# Fitting a helical minibinder to a Fournierella DUF6933 protein

The site on this DUF6933 domain-containing protein from Fournierella posed a problem of mixed chemistry. Aromatic and aliphatic side chains lay close to acidic and basic ones, so a binder had to cover a greasy surface while accommodating charges of both signs.

Target sequence: MQIGCTKKLQEFLKKDIIQADQDVDPFYTWSASIMIVNRRRTIVVLHDESRCGFVLYGMTSRHIREIDRIIQTGICDMLEAHGISTAIIERYLQKCGRISYTTPRHRDTVAHLNYFCEQVSFFSEVFIPVRQFQSHLVQALNEGLVKIDGEYVDPREKLRESFVEHYPGQSVISRKMAILDIKLVGTSCFRRMRIPSLTL

Starting minibinder, 75 residues: NYYYEEAKKKAADFLLRRASGEPPSPEELERILEALEKAMEEMKKYSSDEGSSRPLRFLEKMARFLKRIIKRRRR

Structure prediction before any mutation:
Amino acid sequence: MQIGCTKKLQEFLKKDIIQADQDVDPFYTWSASIMIVNRRRTIVVLHDESRCGFVLYGMTSRHIREIDRIIQTGICDMLEAHGISTAIIERYLQKCGRISYTTPRHRDTVAHLNYFCEQVSFFSEVFIPVRQFQSHLVQALNEGLVKIDGEYVDPREKLRESFVEHYPGQSVISRKMAILDIKLVGTSCFRRMRIPSLTL
Amino acid sequence: NYYYEEAKKKAADFLLRRASGEPPSPEELERILEALEKAMEEMKKYSSDEGSSRPLRFLEKMARFLKRIIKRRRR
């Protein structure tokens, strides 16, 4: 899994940063930045192909050792919140493999990160302090059209379409989540997964 | 702006109730949407400068979100 990081995020992570591979399918790549919300460091993560995103609130230097797991957990929870079935999320994360932190892939993804950060700032009063992943905000944060290559795209619909295209003939959309489009508060599906490519 | 603050309070309460896992009633969703639409209407009356403001964009985002939820709950 390739994650294109802004300079500020690179400085916070203190990871080895490699050059972005431009030939990787954007379905398997993400972009991330860091901002301040309510005086706390907040990582913003955006899917490159769909521009769906989420936030990780209250990030400190103590979290750096586990940052790969924290980001993978957030990705799993974001996909589940948008109706992607647990079985498909597991296959997706297995195909993505381990995280590589890179330079930004494209100016467009950096511009969309900045726009998404602006949207996040509107929700500052409704952040839940004891949670990193803000499950109650994910669908609202992704509501609205974004411009990708001159076309207006619904990030939520693009995310679902991208998964259907990459997993043809499979039960990609969870029936329960597709009806309600609401995520219940609970334990992350990532903890219930075993992904051999992500184990030590 | 009274209409904006009222709509923001309703939207904030709705989002915090989602965090508790409590589903909003259909009547509550309708009232929140009505408050959002009224606040957007009032803000658009006062100038194009306010029409590009961050508060208007927040209200628009929340209204779309609520409309989507209401539509999905209908048969």

The binder met the target with its first and third helices. Each round made one mutation in the parent, the best design up to that point. All structures and binding outcomes described here were predicted by computation, and none was measured.

## The ends of the contact helices

Round 1 made Ala19Asn in the binder's first helix, where alanine rested against target Ile128 and His136 and its backbone hydrogen-bonded to target Arg131. Predicted binding worsened sharply, and alanine stayed. The variant could not be placed reliably on the target, so its contacts were unknown. A larger, polar amide may have fitted poorly in a space suited to a methyl group.

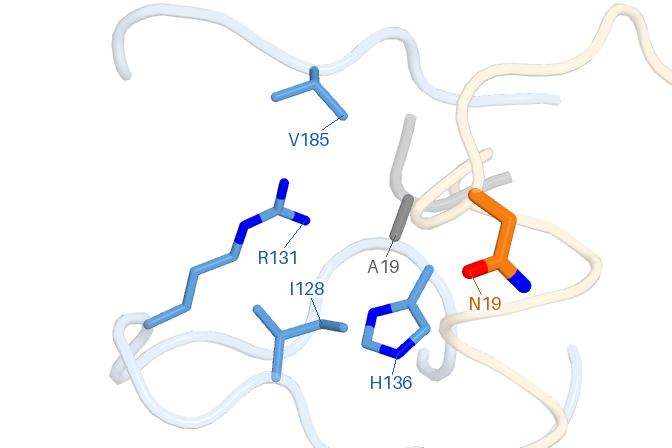
Ala19Asn, with the variant laid onto the parent's pose, showing the old side chain in gray, the new one in orange and target Ile128, Arg131, His136 and Val185 in blue. Only one of the repeated predictions is pictured each time, with dashes for its possible hydrogen bonds; the text goes by what most predictions agree on, which may be fewer bonds.

Round 2 introduced Arg72Glu near the end of the binder's third helix, where the arginine sat close to the like charges of target Arg156 and Arg160. Computed binding was far better than the parent's, and the mutation was carried forward. Glu72 lay against target Ile179 and Leu180. Binder Pro55, Arg57 and Lys61 gained contacts with target Phe122, Tyr115 and Ala140, respectively, although Lys61 lost its hydrogen bond to target Gln119. No new salt bridge appeared, so relief of charge repulsion was the likeliest explanation.

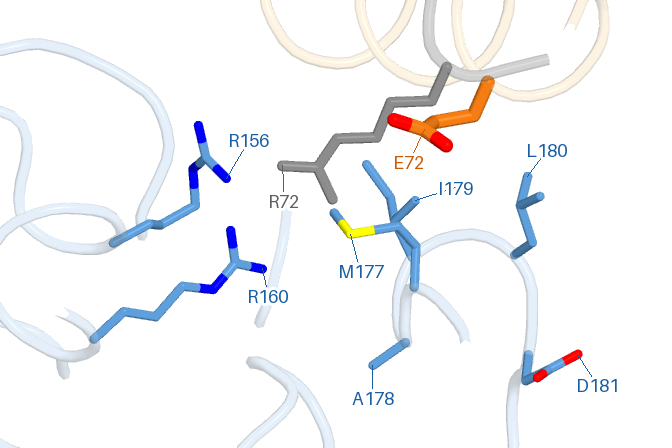
Arg72Glu, shown with target Arg156, Arg160, Ile179 and Leu180.

## The middle of the third helix

Round 3 tested Phe65Leu, replacing a binder ring that lay across target Gln139, Ala140 and Glu143. The variant was predicted to underperform the parent by a wide margin and was dropped. Leucine reached the same residues, but binder Pro55, Lys61 and Glu72 lost contact with target Phe122, Ala140 and Leu180, respectively. A smaller, branched side chain probably covered this patch less fully than a flat ring, loosening the packing along the helix.

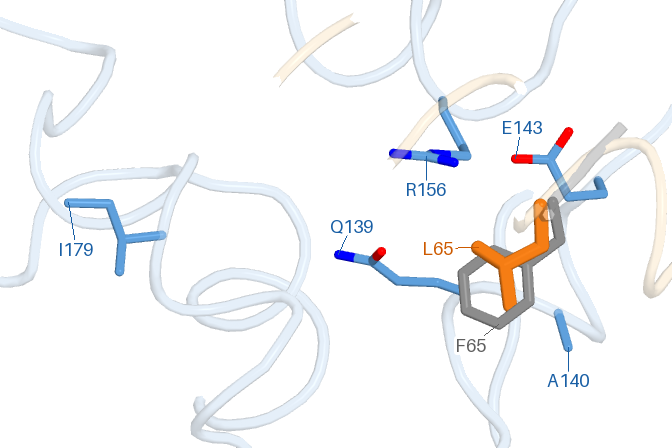
Phe65Leu beside target Gln139, Ala140 and Glu143.

In round 4 the mutation was Lys61Arg. The binder's lysine ran alongside target Gln119, Phe123, Ala140 and Glu143 and hydrogen-bonded to the target backbone at Leu141 and Glu143. Modelled binding held about level, and lysine was retained. Arginine kept the backbone bond to Leu141 and traded the one to Glu143 for a bond to Gln119, while binder Arg64 took up the Glu143 backbone. Lysine and arginine both offer a long aliphatic stem with a positive, hydrogen-donating tip, which may be why either served.

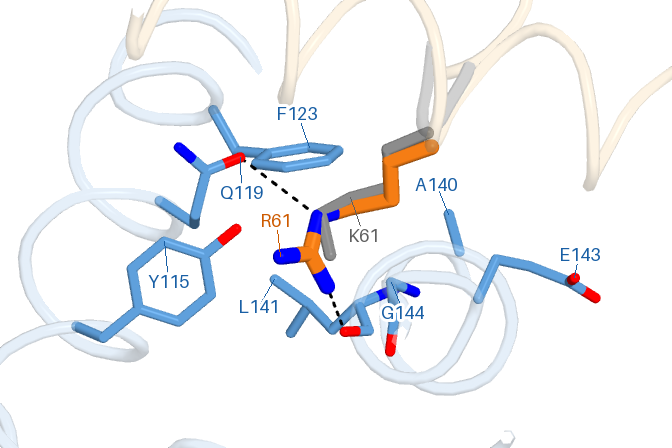
Lys61Arg among target Gln119, Phe123, Ala140, Leu141, Glu143 and Gly144.

Round 5 made Phe58His, where the binder's ring nestled against target Phe122 and Phe123. Predicted binding was far worse than the parent's, so phenylalanine remained. The binder adopted a different pose, with histidine touching Phe122 and hydrogen-bonding to target Ser121 but no longer reaching Phe123. The new bond apparently could not repay the cost of putting a smaller, polar ring into a hydrophobic aromatic cluster.

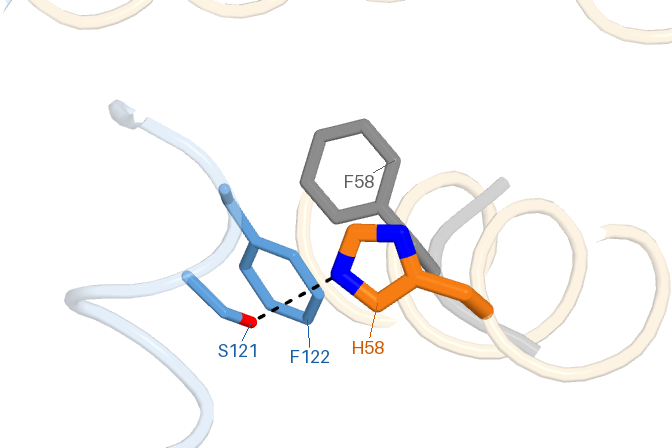
Phe58His near target Ser121 and Phe122, with the parent laid onto the new pose.

Round 6 tried Phe65Tyr, adding a hydroxyl to the binder ring that covered target Gln139, Ala140 and Glu143. This variant fell far short of the parent in computed binding and was discarded. Tyrosine kept those neighbours, and binder Arg54 gained a hydrogen bond to target Ser121, but the contacts that binder Pro55, Arg57 and Lys61 had acquired in round 2 disappeared. The ring's own contacts did not explain the loss. Its hydroxyl may have been hard to accommodate without disturbing the helix's fit.

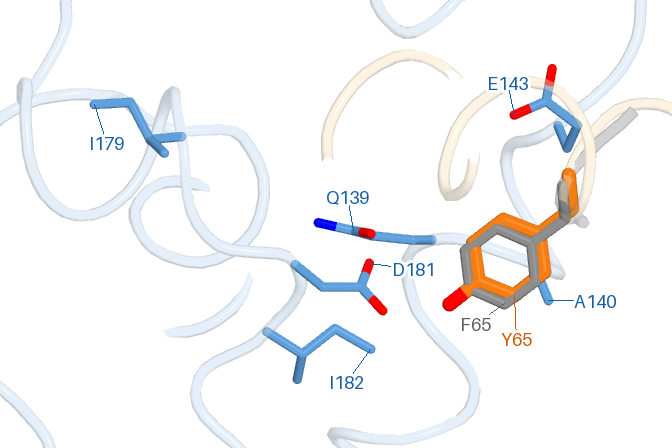
Phe65Tyr with target Gln139, Ala140, Glu143, Ile179, Asp181 and Ile182.

## The binder's loop and the charged rim

Round 7 placed Pro24Ile in a binder loop, where the proline had no lasting contact with the target. Predicted binding improved, and this design, which also carried Arg72Glu, became the parent. Isoleucine did not settle against the target either, but the pose shifted. Binder Tyr4 gained a hydrogen bond and Lys8 a salt bridge to target Glu125, while binder Leu15 left target Phe123, Val126 and Leu137. The effect was presumably indirect: removing proline's backbone constraint may have let the first helix seat differently.

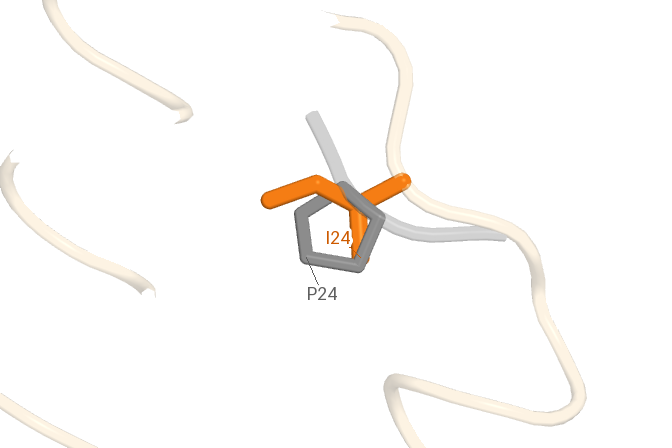
Pro24Ile, with the parent laid onto the new pose and no target residue near enough to draw.

Round 8 shortened a binder side chain with Glu72Asp. In the shifted parent, the glutamate formed a salt bridge with target Arg156. Modelled binding was on par with the parent's, and glutamate was kept. Aspartate made no persistent target contact, so the bridge appeared dispensable. This supported the idea that the gain in round 2 came mainly from removing a positive charge beside the target's arginines.

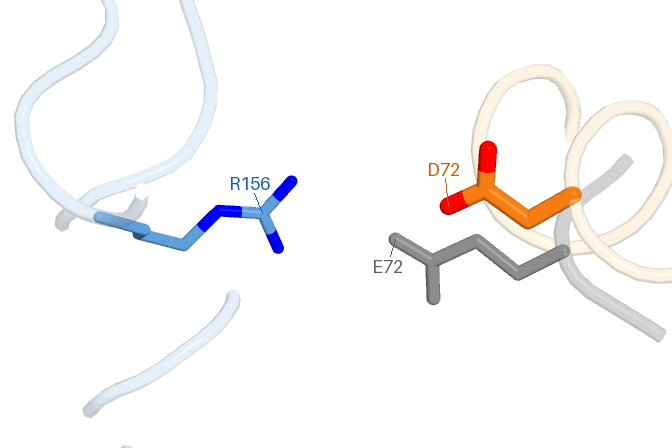
Glu72Asp alongside target Arg156.

## Packing surfaces on both helices

Round 9 introduced Phe58Tyr at the binder ring that now contacted target Phe122, Phe123 and Val126. The variant was predicted to bind far more weakly than the parent and was set aside. The pose shifted, and tyrosine hydrogen-bonded to the backbone of target Ser121, keeping Phe122 but losing Phe123 and Val126. Binder Tyr4 also lost its bond to target Glu125. As with histidine, a polar group seemed to draw the ring toward Ser121 and out of its hydrophobic seat.

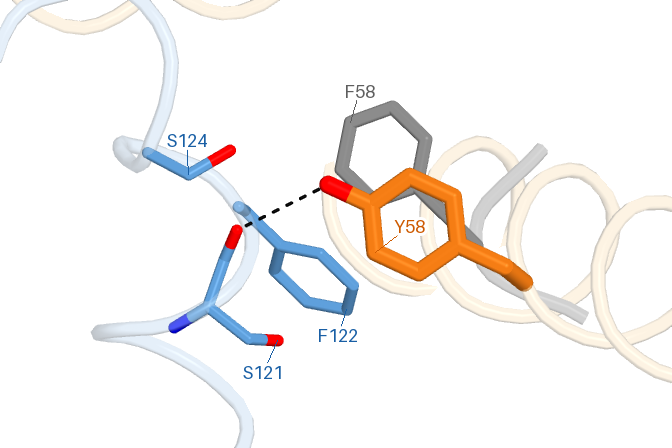
Phe58Tyr near target Ser121, Phe122 and Ser124, with the parent laid onto the new pose.

Round 10 made Ala19Gly. The binder's alanine touched target His136 and shared a backbone-to-backbone hydrogen bond with target Leu184. Computed binding worsened, and the parent stood. In a shifted pose, glycine's backbone bonded to target Arg131 instead. Binder Leu15 moved from target His136 back to Phe123, Val126 and Leu137, and binder Tyr4 let go of target Glu125. Losing the methyl probably cost both packing and helix stability. Together with the asparagine result, this suggested a need for a small nonpolar side chain.

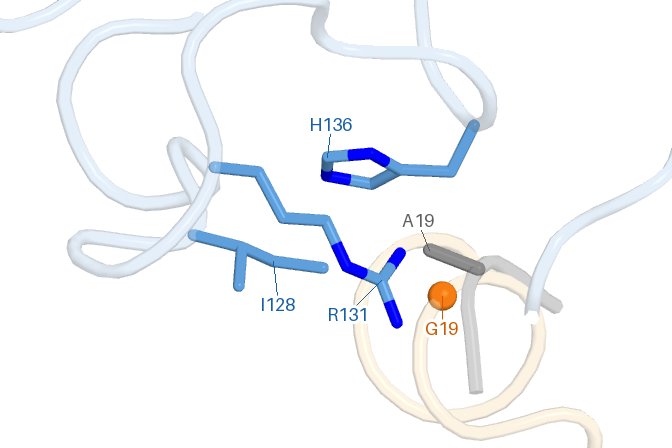
Ala19Gly near target Ile128, Arg131 and His136, with the parent laid onto the new pose.

Round 11 enlarged the binder's ring over target Gln139, Ala140 and Glu143 with Phe65Trp. Expected binding was comparable to the parent's, and phenylalanine stayed. Tryptophan covered the same residues, while binder Lys61 lost its hold on target Leu141 and binder Arg64 came away from Glu143. The position seemed to favor a broad aromatic face without a projecting hydroxyl, although leucine and tyrosine had been tested on an earlier parent.

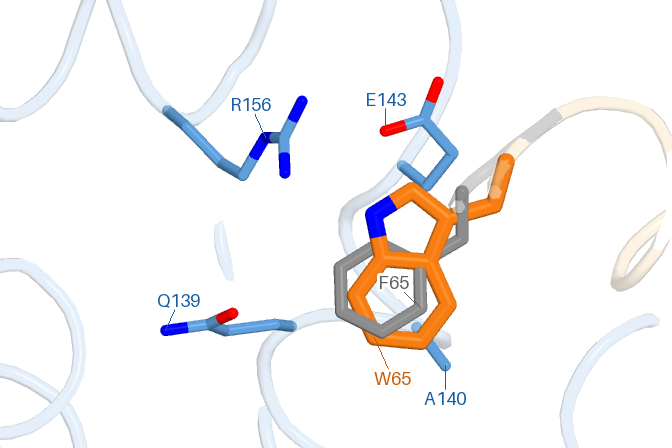
Phe65Trp with target Gln139, Ala140, Glu143 and Arg156.

## Long side chains of the third helix

Round 12 tested Arg68His. The binder's arginine formed salt bridges with target Glu143, Asp154 and Glu157, but also lay against the positive charge of target Arg156. The variant roughly matched the parent in predicted binding and was not adopted. Histidine hydrogen-bonded to Glu143 and Arg156, and the bridge from binder Glu72 to Arg156 was lost. The new hydrogen bonds and reduced repulsion may have offset the missing salt bridges.

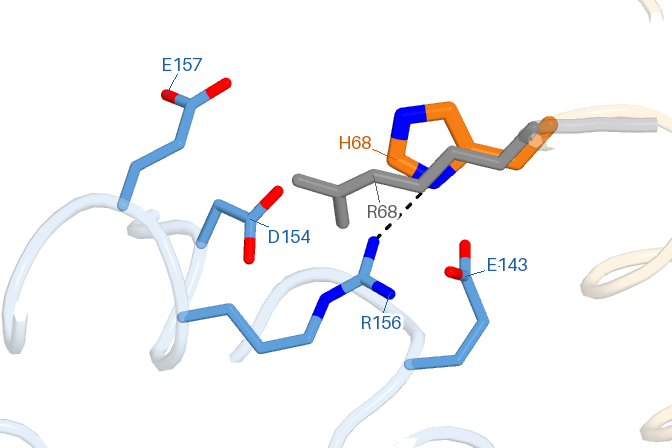
Arg68His among target Glu143, Asp154, Arg156 and Glu157.

Round 13 made Arg64Val, replacing a binder side chain that leaned on target Glu143. Computed binding changed little, and arginine remained. Valine only grazed Glu143, while binder Lys61 and Met62 lost contact with target Leu141 and Phe123, respectively. The arginine had formed no salt bridge in the parent, so it probably contributed little despite its acidic neighbour.

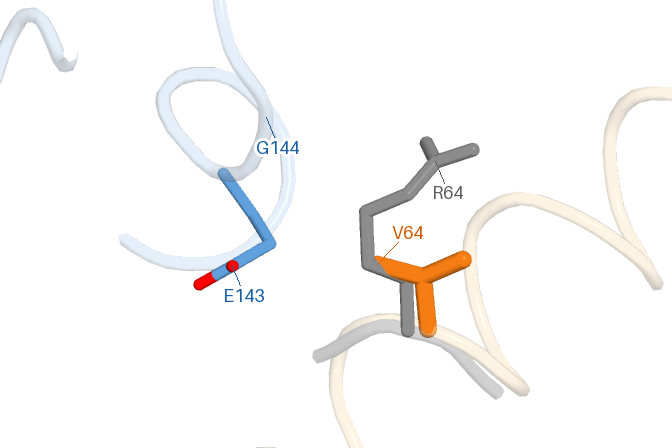
Arg64Val beside target Glu143 and Gly144.

Round 14 introduced Arg57Tyr, where the binder's arginine rested on target Phe122. Modelled binding was worse than the parent's, and the mutation was dropped. Tyrosine lay against target Tyr115 instead. Binder Leu16 lost contact with target His136, and binder Glu72 lost its bridge to target Arg156. The rigid ring may have been unable to follow arginine's path over Phe122, altering the fit elsewhere.

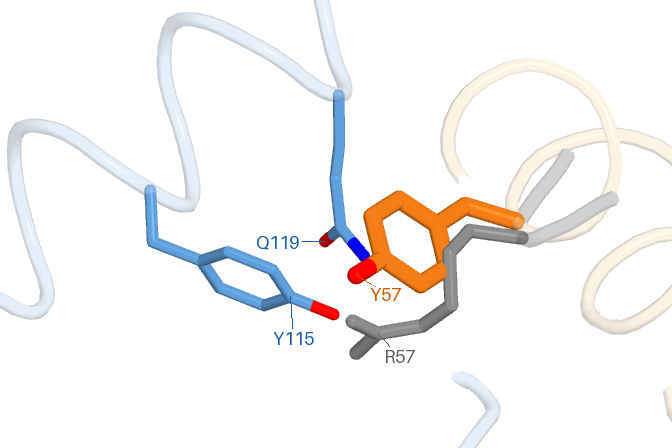
Arg57Tyr near target Tyr115 and Gln119, with the parent laid onto the new pose.

Round 15 changed the same binder residue, and its contact with target Phe122, through Arg57Gln. The variant was predicted to bind about as well as the parent, which was kept. Glutamine still rested on Phe122, and the other contacts were unchanged. A flexible side chain able to lie along that ring therefore seemed to matter more than a positive charge.

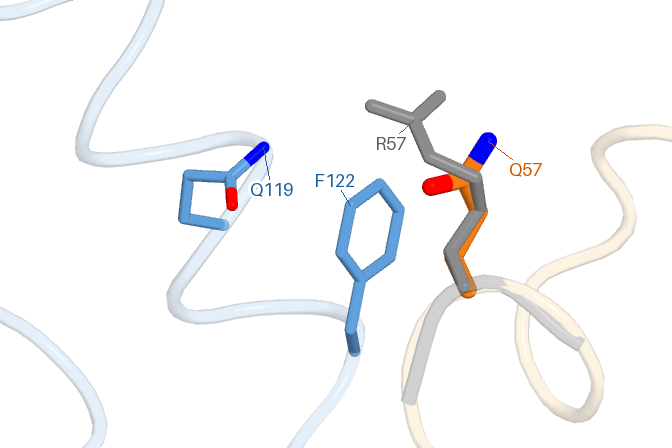
Arg57Gln with target Gln119 and Phe122.

Round 16 made Met62Gln, where the binder's methionine contacted target Phe123. Predicted binding deteriorated greatly, and methionine stayed. No dependable bound arrangement emerged, leaving no new contacts to interpret. Glutamine is similar to methionine in length, so the likely cost was burying a polar amide against a hydrophobic ring.

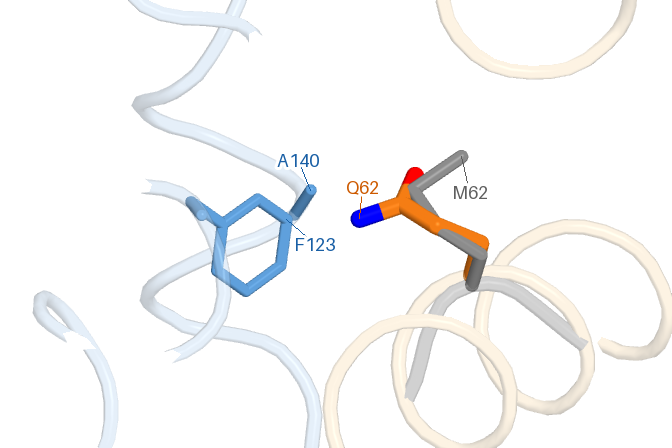
Met62Gln near target Phe123 and Ala140, with the variant laid onto the parent's pose.

## The interface as a whole

The best design was Pro24Ile+Arg72Glu, with a confidently modelled interface and predicted binding far better than that of the starting design.

Final sequence: NYYYEEAKKKAADFLLRRASGEPISPEELERILEALEKAMEEMKKYSSDEGSSRPLRFLEKMARFLKRIIKERRR

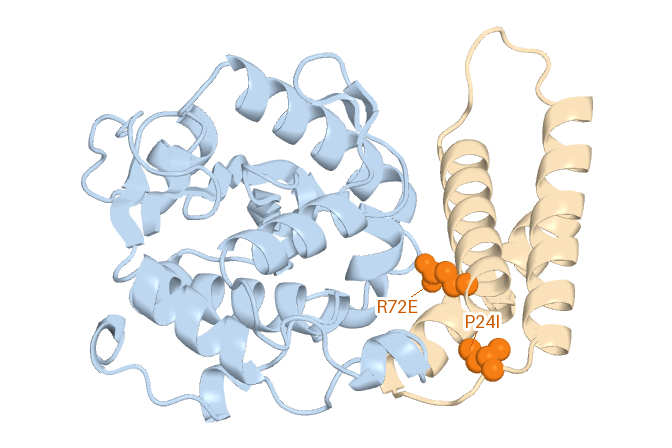
The final complex, with the target in pale blue, the binder in pale orange and the side chains of Pro24Ile+Arg72Glu as orange spheres.

The predictions favored a hydrophobic centre on the binder's third helix: Phe58 against target Phe122, Phe123 and Val126, Met62 against Phe123, and phenylalanine or tryptophan at position 65 over target Gln139, Ala140 and Glu143. Polar substitutions at 58 or 62, and leucine or tyrosine at 65, carried large predicted penalties. On the first helix, alanine at 19 was preferred to glycine and strongly preferred to asparagine.

Around that centre, the binder tolerated lysine or arginine at 61, arginine or valine at 64, and arginine or histidine at 68. Position 57 did better with flexible arginine or glutamine than with tyrosine. In the loop, isoleucine was favored over proline at 24, probably through its effect on the pose. At 72, the predictions favored either acidic side chain and argued strongly against leaving an arginine beside target Arg156 and Arg160.